Editing a minibinder against very short patch repair endonuclease

A helical tryptophan marked this site, offering a broad ring to pack against and a ring nitrogen able to donate a hydrogen bond. It belonged to the target, bacterial very short patch repair endonuclease, and the binder was a helical protein of 91 residues. All structures here were computed, and every outcome reflects a predicted interface score rather than a measured affinity.

Target sequence: MVDVVSVETRSRMMSGIRAKNTRPEMRLRRFLHKAGFRYRLHDRSLPGTPDLVFPRFRTVILVHGCFWHRHAKCRLATTPGTNVEFWQRKFASNVERDSVAVGELLAAGWKVIVIWECGLKSVSSESRLEWLPGHIAGGLKQYLEWPASE

Starting binder: SKEKFKRKRKISLELLDRLEKEVIEFFAEMEKYDENSDEAFQSFMSIISGSKEYIMQDDADFFHVLYVYLYINLDDDSQPLLDELEKVIKE

Backbone model:
Amino acid sequence: MVDVVSVETRSRMMSGIRAKNTRPEMRLRRFLHKAGFRYRLHDRSLPGTPDLVFPRFRTVILVHGCFWHRHAKCRLATTPGTNVEFWQRKFASNVERDSVAVGELLAAGWKVIVIWECGLKSVSSESRLEWLPGHIAGGLKQYLEWPASE
Amino acid sequence: SKEKFKRKRKISLELLDRLEKEVIEFFAEMEKYDENSDEAFQSFMSIISGSKEYIMQDDADFFHVLYVYLYINLDDDSQPLLDELEKVIKE
């Protein structure tokens, strides 16, 4: 049994581990910048504080860490082997918050694209992203997640 | 060390030192591009430091989270370190 910190302290420390400006997110931002896009970052005025906002195209991108946001059937969406109830509540809360934010964005007329960080891990991911510029600018699908998990 | 709280260490001091170095280097590198989450850095450093102080104590959940974080954020050069950590957290 490992007992490093209290339950409350552990919860606060785990909540502080957020994936903003991660290397995968930076890779996506650089790709879209090279493709000629302008965007706002982490817009707190919108539901879910979308990581990238493209006002011209009324489109937002949410960059989701697979572990915290529960990418279905992804190798990174694991559950730690101890304190299972804590983790289940934490993950359920994140998933519900995400669902509410996406619903509000869609209701407000935003096209929503969820990009999972597992798809952005390597440099070769850029060839897999060639569809994205066209979808931001003119795609008809109002909600999309990428990549599909295996 | 405290005899009545003696517990088997799952993560060696050598591995903890290597993890600490990678965390410091990663967050220092990220400052060059944009904001880093200071909370994440402090949390990682606090747990690693605490584990080193309590030589027989690990926080398996935290090191699981650290593994996932480093896996997604570090390049291939760090893979041997991540393989060692993965082995320990799966045991």

Each mutant was made from the baseline, meaning the best design up to that point, and compared with it. Target residues are always labelled as such, and all others are the binder's.

Mutant 1. E29D was about level with the baseline by the score. In helix 1, E29 had formed a salt bridge with target R23. Aspartate kept the charge on a shorter side chain but made no lasting contact, and the pose shifted. The bridge appeared dispensable, and the baseline was unchanged.

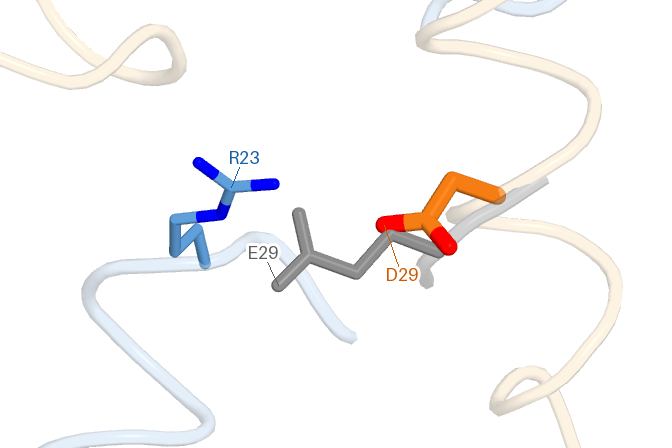
E29D near target R23, with the old side chain in gray, the new one in orange and the target in blue. In every panel, a dashed line is a polar contact in that particular model; the text counts only contacts that most of the models share.

Mutant 2. S43I was inferior by the score and was dropped. S43, in helix 2, had rested against target M13 and hydrogen-bonded to its backbone. The mutant could not be placed reliably. Isoleucine removed the hydroxyl and added branched bulk, and either may have disturbed this close approach.

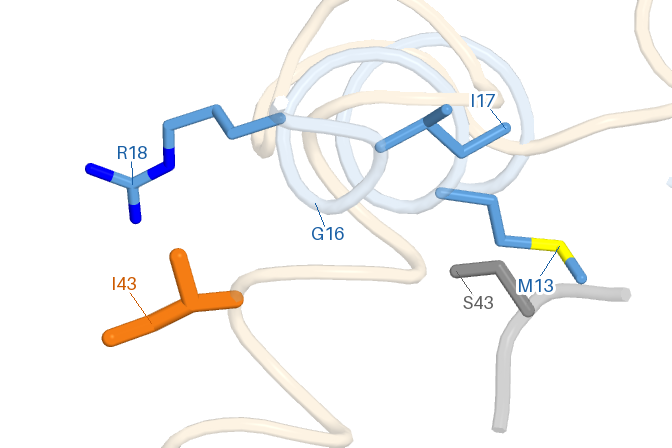
S43I overlaid on the baseline pose, with target M13, G16, I17 and R18.

Mutant 3. V65E also scored as inferior. V65, in helix 3, had nestled among target M14, I17, F67 and W87, and with glutamate there the binding mode became uncertain. Burying a charge among these largely nonpolar side chains was probably costly. Valine stayed.

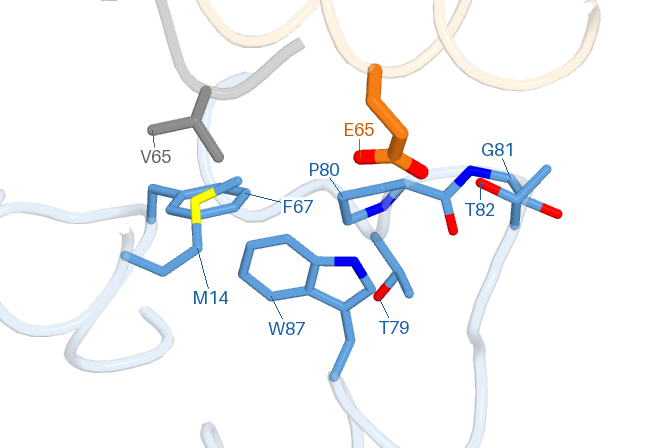
V65E overlaid on the baseline pose, with target residues including M14, F67 and W87.

Mutant 4. Y33S, E39F and A60L together were inferior by the score, and none was kept. Y33 in helix 1 had lain against target M26, E39 in helix 2 had only grazed target G16, and A60 in helix 3 had no regular partner. No dependable complex emerged. Losing the tyrosine ring or adding hydrophobic bulk could have been responsible, but the edits were not separated.

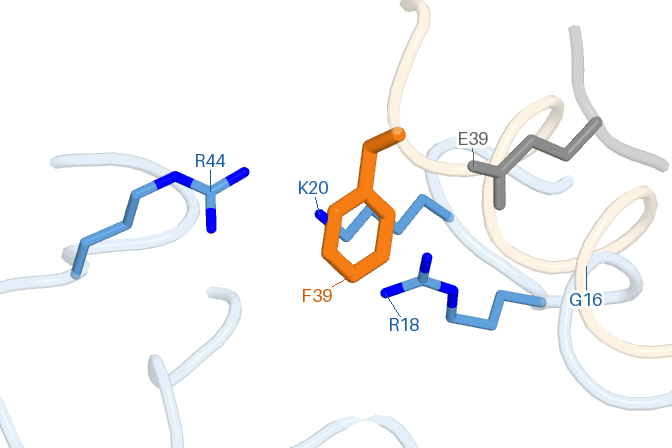
E39F overlaid on the baseline pose, with target G16, R18, K20 and R44.

Mutant 5. I47L proved inferior by the score and was set aside. I47, in helix 2, had leaned on target M13, whereas the leucine mutant had no well-defined placement. The two side chains share size and hydrophobicity, so their different branching may have mattered, although the contacts did not show how.

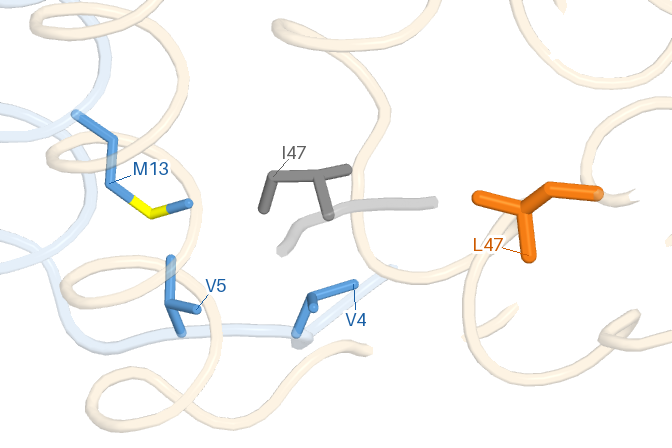
I47L overlaid on the baseline pose, with target V4, V5 and M13.

Mutant 6. D58E was superior by the score and became the baseline. In the loop before helix 3, D58 had lacked a stable partner. E58 lay against target R10 and formed a salt bridge with it, plausibly because the extra methylene brought the acid within reach. D61 also gained a hydrogen bond to the backbone of target N83, while E86 lost its salt bridge with target R75.

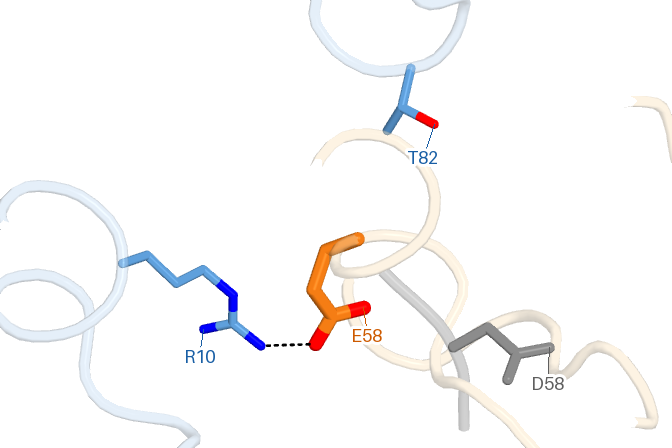
D58E with target R10 and T82, the old binder overlaid on the new pose.

Mutant 7. By the score, D75I was far inferior. In the baseline, D75 sat in the loop after helix 3 and formed a salt bridge with target R23. Isoleucine could not pair with arginine, and the prediction settled on no clear arrangement. Given the indifference to E29D, this suggested that the location of an acid near target R23 mattered, though aspartate may also have shaped the loop. D75 was retained.

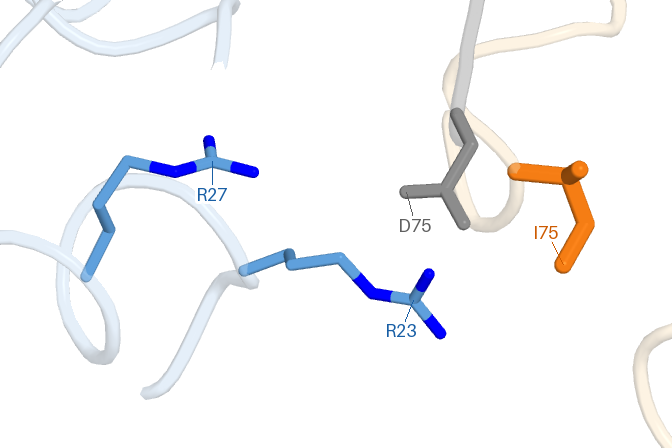
D75I overlaid on the baseline pose, with target R23 and R27.

Mutant 8. Q57Y, F62Y and D76A made a mutant that scored as far inferior and was discarded. Loop residue Q57 had brushed target T82, F62 in helix 3 had packed against target M13 and M14, and D76 in helix 4 had formed a salt bridge with target K121. The mutant's docking was unresolved. A hydroxyl beside the methionines, a bulkier loop and a lost charge pair were all possible causes.

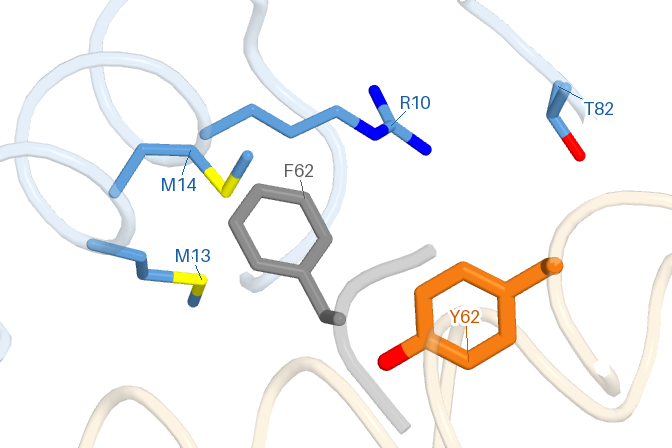
F62Y overlaid on the baseline pose, with target R10, M13, M14 and T82.

Mutant 9. H64Y was far inferior by the score, so histidine remained. From helix 3, H64 had hydrogen-bonded to target T78 and rested on target P80. Tyrosine yielded no trustworthy model of the complex. Although it is also aromatic, its polar group lies farther out, and it probably could not reproduce the histidine's fit against this target loop.

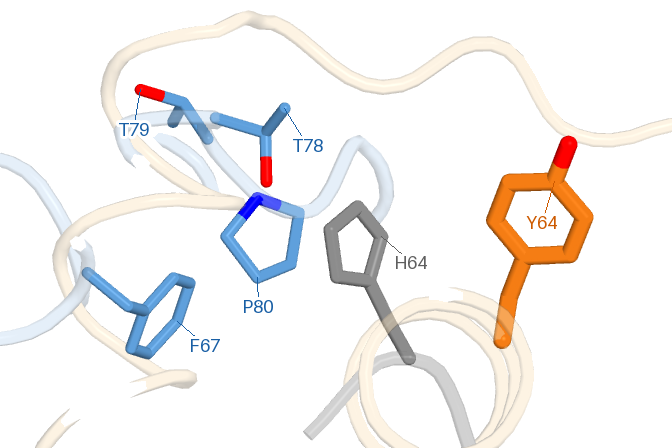
H64Y overlaid on the baseline pose, with target F67, T78, T79 and P80.

Mutant 10. The combination of E39K, V65I and I72L came out far inferior by the score and was not adopted. E39 had no persistent contact. In helix 3, V65 had touched target I17, F67 and W87, and I72 had fitted against target P24 and E117. No reliable pose survived. The two hydrophobic swaps may have upset snug packing, but the charge reversal could not be excluded.

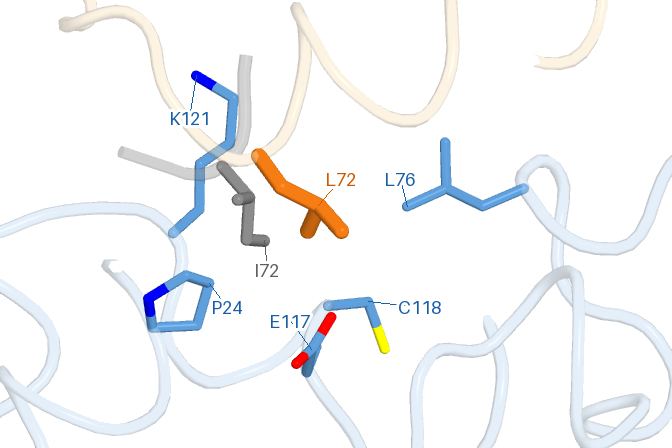
I72L with target P24, L76, E117, C118 and K121.

Mutant 11. H64V scored as far inferior and was abandoned. Valine offered neither a hydrogen bond to target T78 nor a flat ring for target P80, and the binder's position was again indeterminate. With both a larger and a smaller replacement faring badly, this spot seemed to depend on histidine's particular mix of shape and polarity.

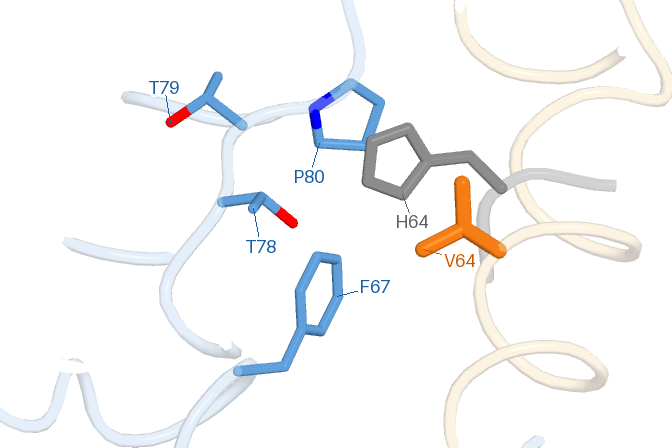
H64V overlaid on the baseline pose, with target F67, T78, T79 and P80.

Mutant 12. F27E, F44M and S49E were jointly superior by the score, and all entered the baseline. F27 in helix 1 and S49 in helix 2 had lacked steady partners. Now E27 touched target G16 and formed a salt bridge with target R18, while E49 made a backbone hydrogen bond to target K90. In helix 2, F44 had packed against target I17, and the more flexible M44 met target R18 and A19 instead. The pose shifted: S43 and I47 left target M13, L16 reached target V5, and E20 touched target M13 and paired with target R12. Added acids may have suited this basic surface, but no single edit could be credited.

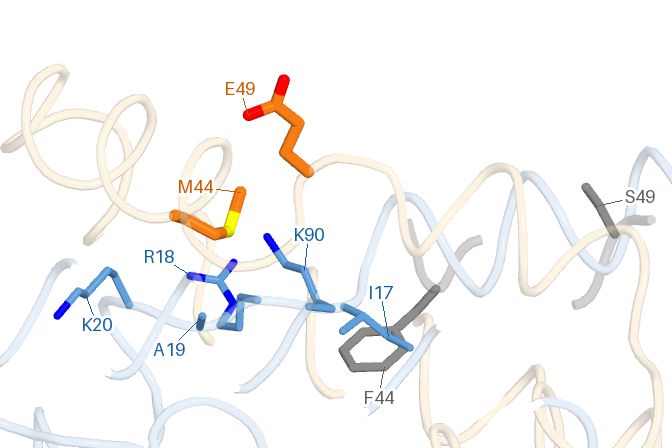
F44M and S49E with target I17, R18, A19, K20 and K90, the old binder overlaid on the new pose.

Mutant 13. K8L was far superior by the score and was carried forward. K8, in helix 1, had only skimmed target D3, and L8 held no lasting target contact, so direct contacts did not explain the gain. The pose moved again. E22 formed a salt bridge with target R23, F26 packed against target M26 and M30 against target R30, while the recent L16 and E20 contacts disappeared. Leucine may have acted indirectly, by stabilizing helix 1 or removing a positive charge.

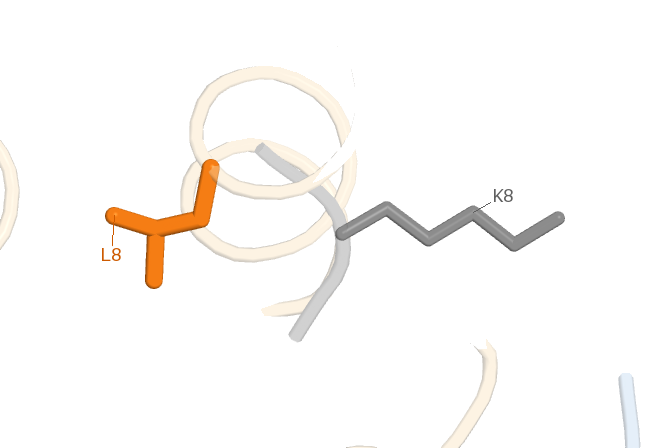
K8L, with the old binder overlaid on the new pose and no target residue near enough to draw.

Mutant 14. S37A was roughly equal by the score, leaving the baseline in place. S37, in helix 2, had lightly touched target M26 and R29, and alanine grazed only target M26. Y33 lost a backbone hydrogen bond to target H33, and D61 lost its salt bridge with target R10 and a hydrogen bond to target T82. The serine hydroxyl seemed to matter little, and those losses were tolerated.

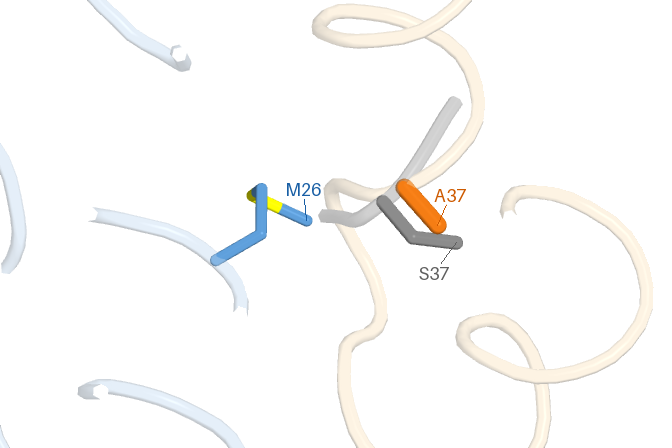
S37A with target M26.

Mutant 15. Y33D, I47F and Q57G were together inferior by the score and were not kept. Y33 had spread across target R30, H33 and K34, whereas the short aspartate scarcely reached target H33. Glycine lost Q57's hydrogen bond to the backbone of target D3. F47 widened I47's contact with target G16 to include target M13 and I17. Elsewhere, E29 gained a salt bridge with target R30, and Y71 lost its hydrogen bond to target R75. The losses presumably outweighed the gains, though each edit's share was unknown.

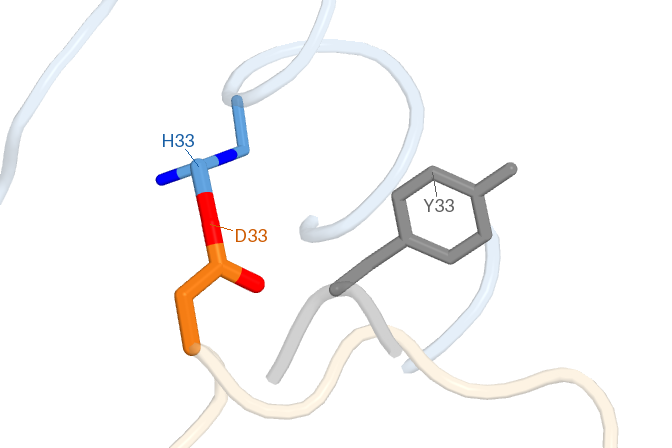
Y33D with target H33, the old binder overlaid on the new pose.

The best design overall was mutant 13, carrying K8L, F27E, F44M, S49E and D58E. It was far superior to the start by the score, with a confidently predicted interface. After the pose changes, M44 lay against target R23, and E27, E49 and E58 were no longer among the interface contacts.

Final binder: SKEKFKRLRKISLELLDRLEKEVIEFEAEMEKYDENSDEAFQSMMSIIEGSKEYIMQEDADFFHVLYVYLYINLDDDSQPLLDELEKVIKE

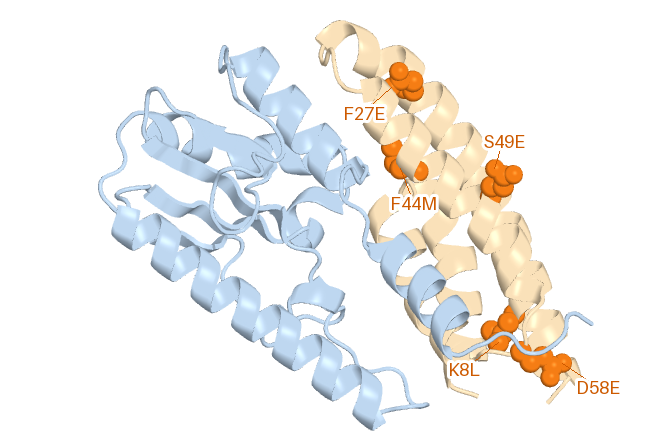
The final complex, with the target in pale blue, the binder in pale orange and side chains differing from the start as orange spheres.

The predictions favored a binder anchored by helix 3. They preferred a compact nonpolar V65 against target M14, I17, F67 and W87, and histidine at position 64 against target T78 and P80. Hydrophobic F62 and I72, the aromatic Y71 beside target R75, L76 and K121, and D61 hydrogen-bonding to target T82, N83 and W87 completed this face, although none was tested alone.

Around that core, the modelled complex placed acids against arginines: D59 and D61 at target R10, E22 at target R23, and D75 at target R23 and R27. F26, M30 and Y33 supplied broad packing along the target helix from R23 to K34. Glutamate at 58 and leucine at 8 each improved the prediction when introduced. The predictions argued against a charge at 65, tyrosine or valine at 64, loss of the acid at 75 and, in the starting pose, isoleucine at 43 or leucine at 47.